# Mutating a minibinder against a Knr4/Smi1-like protein

Target, a Knr4/Smi1-like domain-containing protein from Bacteroidota: MTNNFKNKVDSYLSSEIGKLFIRYKNDAKDIDYTEKELGITIDDALKYVLLTYGGAYIGVDLSPCSKDPNNKNQETILDYTKSIRDYYKETNVCHSIQSGYVISIEGNGDIIFIDSENKVKIFYHDTNEEELLAKNFESFIIDSISIV

Starting minibinder, 88 residues: MKISKKLKKFFSEKERLEVLEEIKKQKEEGKYKEMEPEQVLRQYFAVMSKNLNFEQMIKLAELILEELKKYEKEGGSIYDFGEYFLSN

In silico complex, binder last:
Amino acid sequence: MTNNFKNKVDSYLSSEIGKLFIRYKNDAKDIDYTEKELGITIDDALKYVLLTYGGAYIGVDLSPCSKDPNNKNQETILDYTKSIRDYYKETNVCHSIQSGYVISIEGNGDIIFIDSENKVKIFYHDTNEEELLAKNFESFIIDSISIV
Amino acid sequence: MKISKKLKKFFSEKERLEVLEEIKKQKEEGKYKEMEPEQVLRQYFAVMSKNLNFEQMIKLAELILEELKKYEKEGGSIYDFGEYFLSN
Repeated sequence: MTNNFKNKVDSYLSSEIGKLFIRYKNDAKDIDYTEKELGITIDDALKYVLLTYGGAYIGVDLSPCSKDPNNKNQETILDYTKSIRDYYKETNVCHSIQSGYVISIEGNGDIIFIDSENKVKIFYHDTNEEELLAKNFESFIIDSISIV
Repeated sequence: MKISKKLKKFFSEKERLEVLEEIKKQKEEGKYKEMEPEQVLRQYFAVMSKNLNFEQMIKLAELILEELKKYEKEGGSIYDFGEYFLSN
């Protein structure tokens, strides 16, 4: 994780408005459990955000690894990734998700995920196409908070 | 303009009442009395923004902060703000 990423995220979430986007701090045990269950290594910059700010809203609605006790209906990265892997395995599309993990779901059902090469991609459920959004998680988030 | 009219772009009447009842329930359960003021505000926002997109979340956050400043200047308590904001 670069200092540039850390400084930009910390600055964004320390602002008067950004403070409202902070969520329940994730537990390292839930991150470790997610990695074990999915057979993945979660990106270090994503781990920093989850441990410090939870599944915060930082240009994208990040899915957490730990459920907030005050939001019982919240789906986690583990919940989404397992269900999405099963569904797309059955329909034989989005092959990259079988070794990747979901980090956000858009309102229309498109998924934002990280593949086995740590690239950030979107899968369009209506056209069954993958598109590269960013070369890594840090670049994706920096760009996302700059647009707002 | 009344807060209730401004809230129509974020909530249906049914959604606004459901959020209000959830905040009342959390307050009755004593959840907020153990929280610092900033934590209380974040909890209000989490409950209110549950089904909003990013643009709506930004605009709701701006409205909350604007109305909270007025409310506290008039002597209002953060612990009563959630109900005030959703009811006015």

The site centred on a hydrophobic helical patch of the target (Ile17, Leu20, Phe21), covered by binder helices 3 and 4. Around it lay the more polar target residues Glu16, Lys19, Arg23, Tyr57 and Asn70.

All structures and outcomes here were predicted by computer, and none was measured. Each round mutated the baseline, the best binder design up to that point.

## Round 1: K31V and Y71F

Binder Lys31, in a loop, rested against target Asn70, while binder Tyr71, in helix 4, had no stable target contact. Computed binding went up, and the double mutant became the baseline. Val31 kept the Asn70 contact, Phe71 stayed off the interface, and binder Ala46 now met target Arg23. Neither mutation could be credited separately.

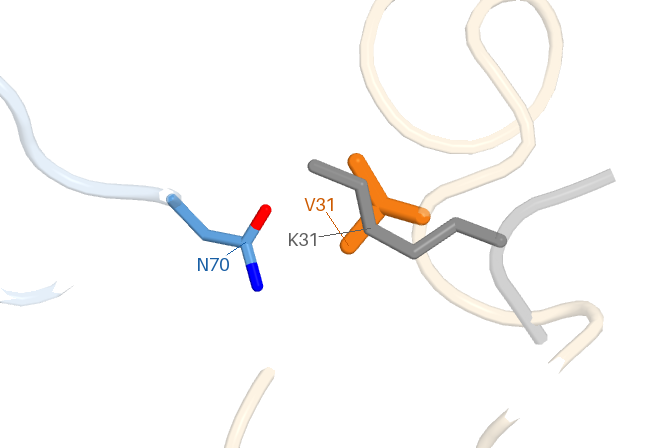
K31V beside target Asn70, with the old side chain gray, the new one orange and the target residue blue. Throughout, dashed lines are the polar contacts of just the one model drawn; some don't hold up in repeat predictions, and the text doesn't count them.

## Round 2: V31N

Binder Val31, which lay against target Asn70, became a polar asparagine. The variant came out far behind in the prediction and was discarded. Asn31 lost the contact, and binder Arg42 traded packing against target Lys19 for a hydrogen bond to its backbone. The loop may have been less well seated in this variant.

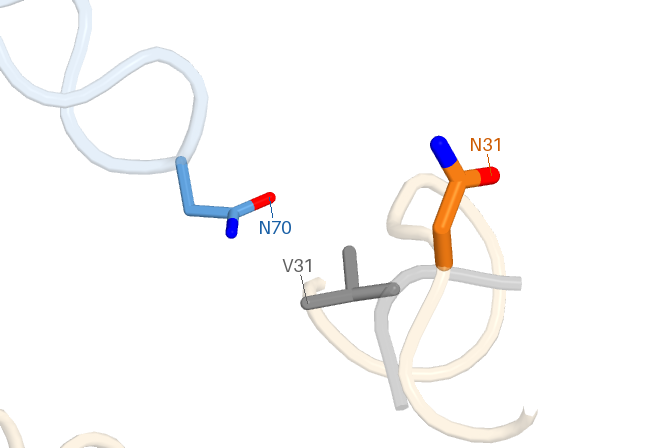
V31N beside target Asn70.

## Round 3: E38K and Q43M

In binder helix 3, Glu38 grazed target Lys19 and Gln43 grazed target Asn70. Computed binding fell sharply, so the baseline stood. Neither new side chain could be placed reliably. Repulsion between the new lysine and target Lys19 was plausible, though Q43M may also have contributed.

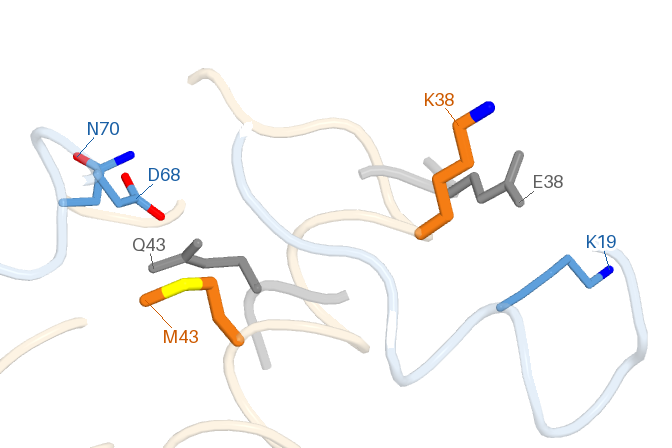
E38K and Q43M with target Lys19, Asp68 and Asn70.

## Round 4: E38R

Binder Glu38, on the fringe of target Lys19, was changed alone. The mutation was expected to hurt greatly and was dropped. Arg38 found no lasting partner. With so little contact to lose, the likelier cause was electrostatic: a positive charge had replaced a negative one near a lysine.

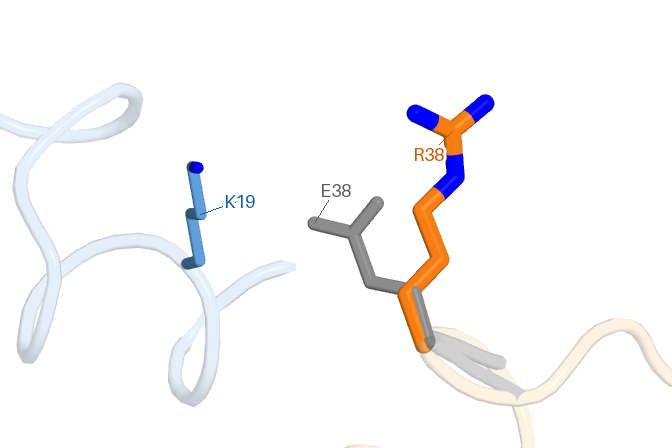
E38R near target Lys19.

## Round 5: F54H

Phe54, in binder helix 4, lay against target Tyr57, Gly59 and Val148. The histidine variant came out ahead in the prediction and became the baseline. His54 contacted only Tyr57 but added a hydrogen bond to it, while binder Ala61 settled onto target Ile17 and Phe21. The smaller, polar ring may have let the helix sit closer.

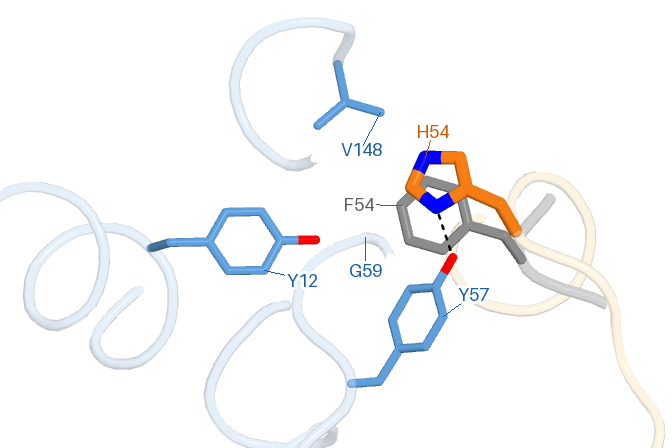
F54H with target Tyr12, Tyr57, Gly59 and Val148.

## Round 6: V31N and F45I

Binder Val31 touched target Asn70, and Phe45, in binder helix 3, covered target Leu20 and Phe21. Computed binding was about unchanged, and neither mutation was kept. Both new residues retained those partners. Among other shifts, binder His54 moved its hydrogen bond from target Tyr57 to Tyr12. Asn31 held the contact it had lost in round 2, which might explain why it was tolerated here, but what allowed this was unclear.

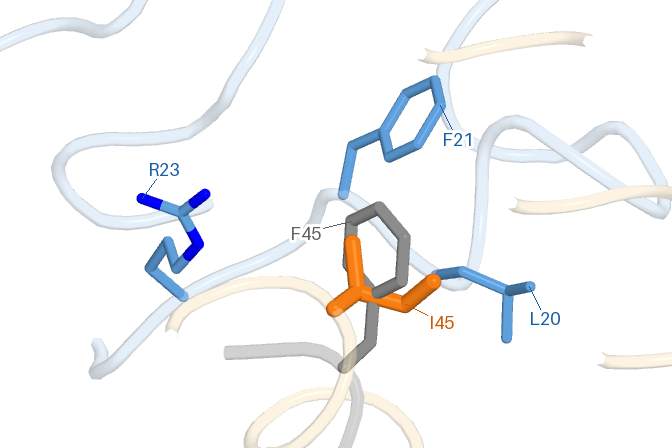
F45I with target Leu20, Phe21 and Arg23.

## Round 7: A46Q and L68F

Ala46, in binder helix 3, touched target Arg23, whereas Leu68, in binder helix 4, had no persistent target contact. The result was expected to be a stronger binder, and both mutations were carried forward. Gln46 still met Arg23, Phe68 remained off the interface, and binder Ser49 lost a hydrogen bond to Arg23. A longer, polar side chain might suit the arginine, but the contacts showed no clear gain.

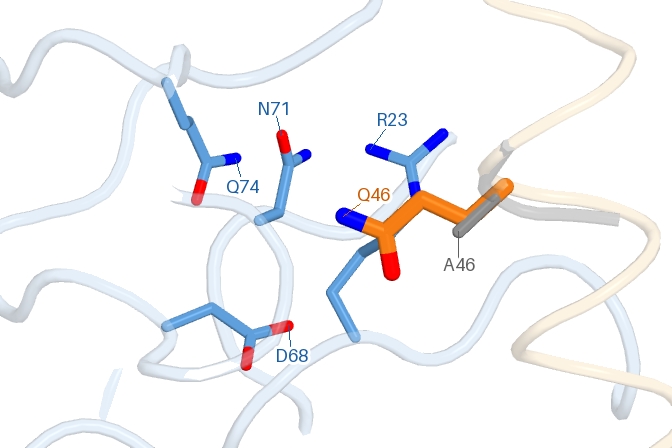
A46Q with target Arg23, Asp68, Asn71 and Gln74.

## Round 8: K69R

Lys69, in binder helix 4, formed a salt bridge with target Glu16. Arginine came out roughly level in the prediction, and lysine was retained. The bridge persisted, suggesting that either positive side chain could serve.

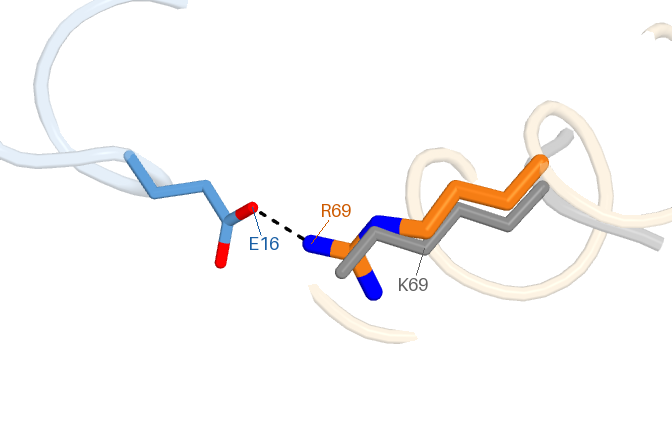
K69R beside target Glu16.

## Round 9: H54F and F68L

Two binder positions reverted: His54, hydrogen-bonded to target Tyr57, and Phe68, which lacked a stable target contact. Computed binding went down, leaving the baseline in place. Phe54 reached target Phe21, Tyr57, Gly59 and Val148, but the hydrogen bond disappeared and binder Ala61 lost target Phe21. As in round 5, the polar ring seemed preferable to broader hydrophobic contact, although F68L could have shared the cost.

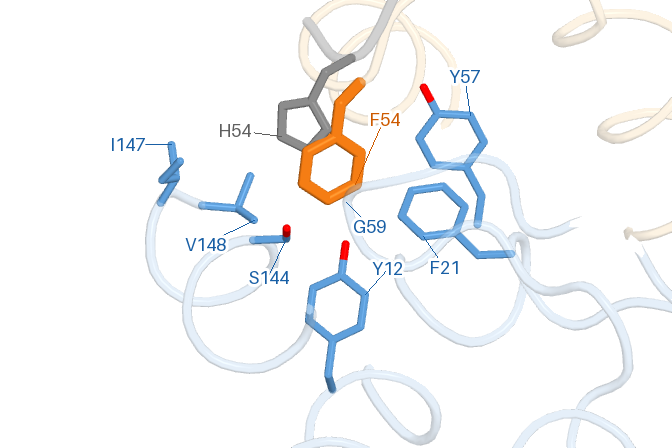
H54F amid target residues including Phe21, Tyr57, Gly59 and Val148.

## Round 10: R42Q and F45Y

In binder helix 3, Arg42 stretched across target Lys19, Leu20 and Ile22, and Phe45 covered target Leu20 and Phe21. The pair was expected neither to help nor to hurt and was not adopted. Gln42 kept Leu20 and hydrogen-bonded to the Lys19 backbone, perhaps offsetting its reduced packing. Tyr45 preserved the ring's contacts.

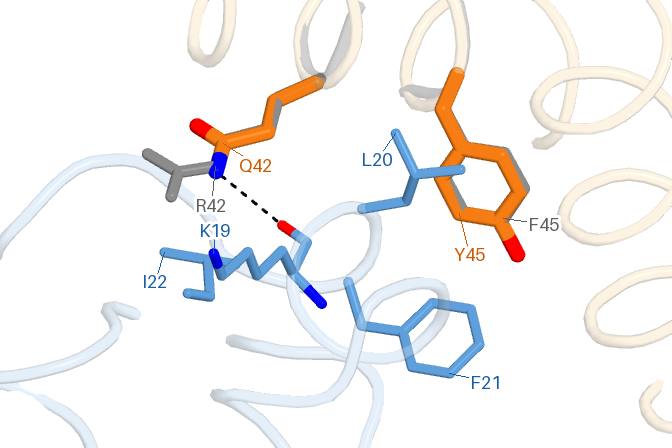
R42Q and F45Y with target Lys19, Leu20, Phe21 and Ile22.

## Round 11: E38R and Q46A

Binder Glu38 brushed target Lys19, and binder Gln46 leaned on target Arg23. This design was expected to be a much weaker binder and was set aside. Arg38 made no stable contact, and Ala46 hardly reached Arg23. Given round 4, the charge reversal probably accounted for much of the loss.

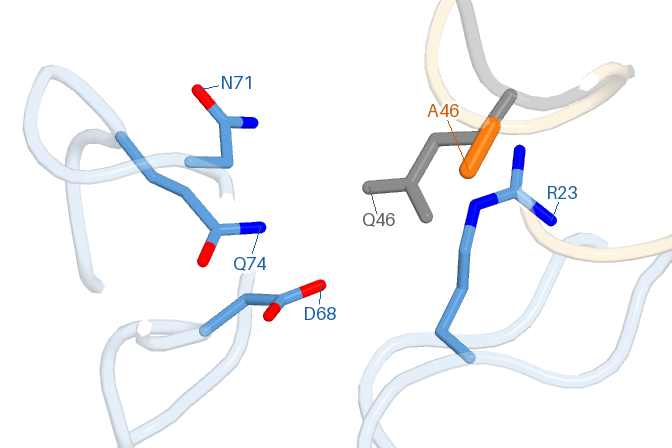
Q46A with target Arg23, Asp68, Asn71 and Gln74.

## Round 12: Q26A and E38R

Gln26, in binder helix 2, had marginal contact with target Asn70, as did binder Glu38 with target Lys19. Computed binding dropped steeply, and the baseline held. Neither replacement engaged the target, although binder Leu41 gained contact with target Leu20. The positive charge at position 38 was again the main suspect.

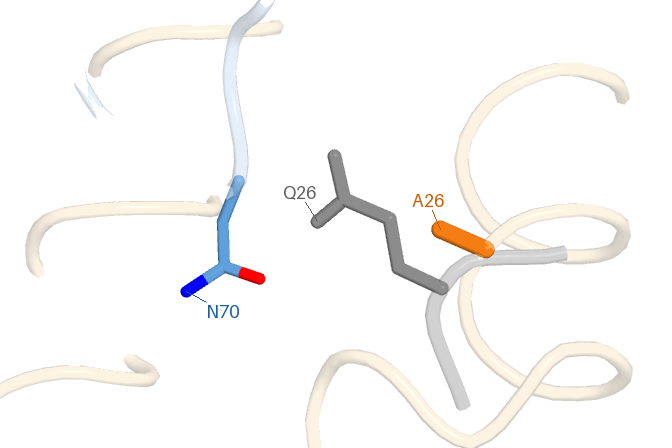
Q26A near target Asn70.

## Round 13: K27N and Q46A

Lys27, in binder helix 2, had no regular target partner, while binder Gln46 lay against target Arg23. The variant came out behind in the prediction and was not kept. Asn27 stayed off the interface, Ala46 still touched Arg23, and binder Arg42 lost target Leu20. This fitted a preference for glutamine at position 46, which was never mutated alone.

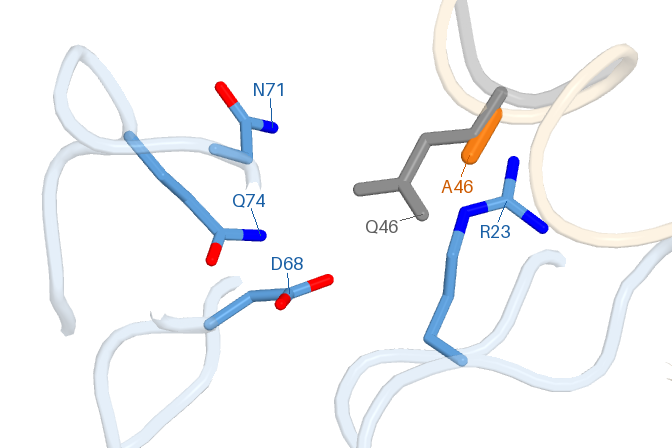
Q46A near target Arg23, Asp68, Asn71 and Gln74.

## Round 14: H54I and A61V

In binder helix 4, His54 hydrogen-bonded to target Tyr57, and Ala61 sat against target Ile17 and Phe21. Together the mutations were expected to hurt substantially, and both were dropped. Ile54 only skimmed Tyr57, while Val61 kept its partners and added target Leu20. The lost ring and hydrogen bond, crowding by the branched valine, or both could have been responsible.

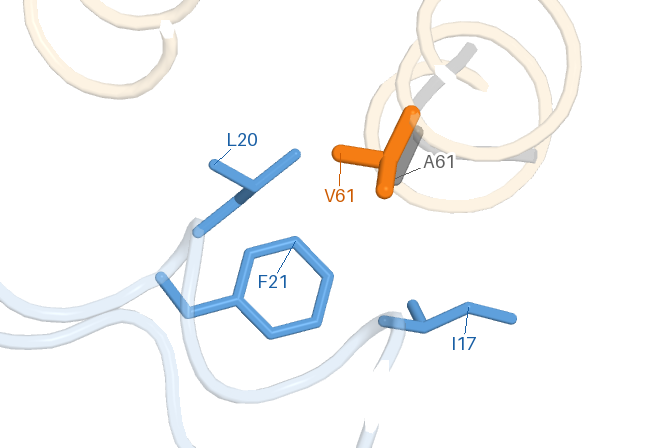
A61V with target Ile17, Leu20 and Phe21.

## Round 15: R42Q

Binder Arg42, which spanned target Lys19, Leu20 and Ile22, was mutated alone. Computed binding held about steady, and arginine stayed. As in round 10, Gln42 touched Leu20 and hydrogen-bonded to the Lys19 backbone, so a positive charge seemed unnecessary here.

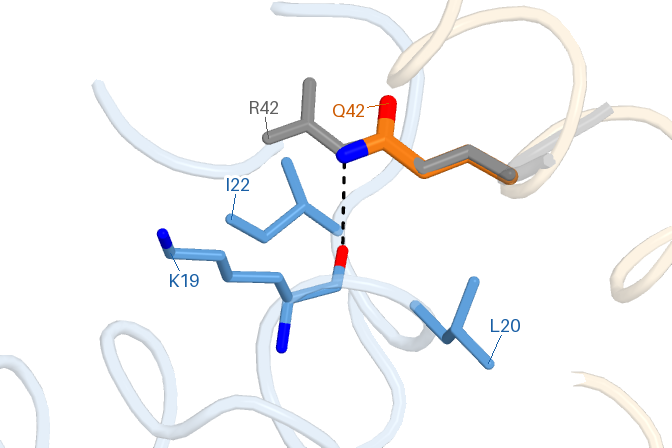
R42Q with target Lys19, Leu20 and Ile22.

## Round 16: S49T and L65Y

Ser49, in a binder loop, lightly touched target Arg23, and Leu65, in binder helix 4, nestled among target Glu16, Ile17 and Leu20. The prediction put this variant far behind, and it was discarded. Thr49 remained marginal, while Tyr65 kept leucine's partners and added a hydrogen bond to the Glu16 backbone. The contacts did not explain the loss, though tyrosine may have been too bulky.

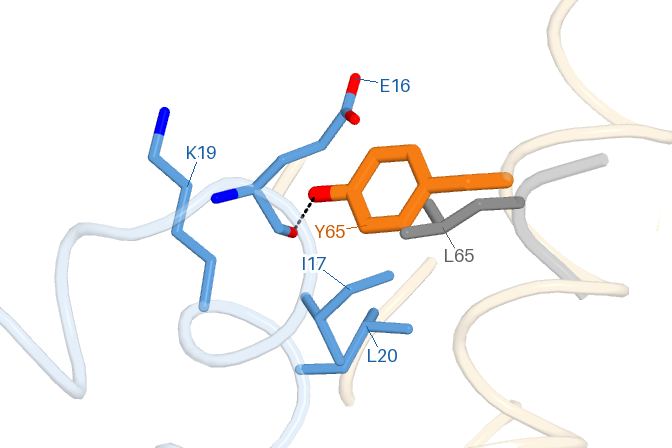
L65Y with target Glu16, Ile17, Lys19 and Leu20.

## Final design

The best design came from round 7 and carried K31V, A46Q, F54H, L68F and Y71F. It was expected to be a much stronger binder than the start. Its interface was confidently modelled and included a hydrogen bond from binder Gln43 to the backbone of target Asn70.

Final sequence: MKISKKLKKFFSEKERLEVLEEIKKQKEEGVYKEMEPEQVLRQYFQVMSKNLNHEQMIKLAELILEEFKKFEKEGGSIYDFGEYFLSN

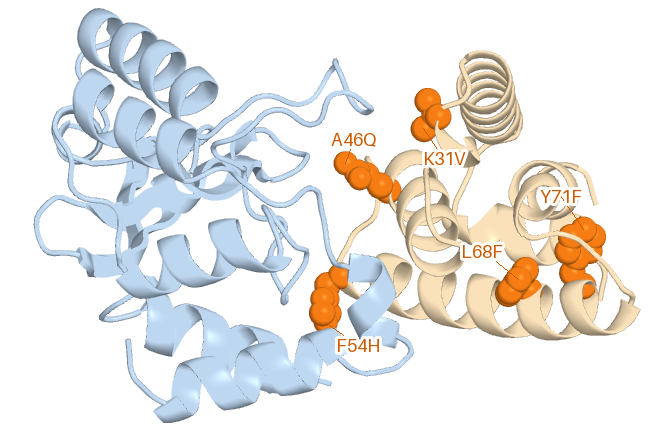
The final complex, with the target pale blue, the binder pale orange and side chains that differ from the start as orange spheres.

## What this target wants from a binder

The predictions favored hydrophobic cover for target Ile17, Leu20 and Phe21, supplied by binder Phe45, Ile58, Ala61 and Leu65. Position 45 also accepted isoleucine or tyrosine in double mutants.

Around that core, they favored histidine at binder position 54 for target Tyr57, valine at 31 for target Asn70, glutamate at 38 near target Lys19 and, less certainly, glutamine at 46 for target Arg23. Lysine or arginine at 69 paired with target Glu16, and arginine or glutamine served at 42. Binder Phe68 and Phe71 accompanied gains, but their own effects were not isolated.

The clearest thing to avoid was a positive charge at binder position 38, since every variant carrying one fell far behind in the prediction. Isoleucine at 54 and larger side chains at 61 or 65 also looked unfavorable, though only on evidence from paired mutations.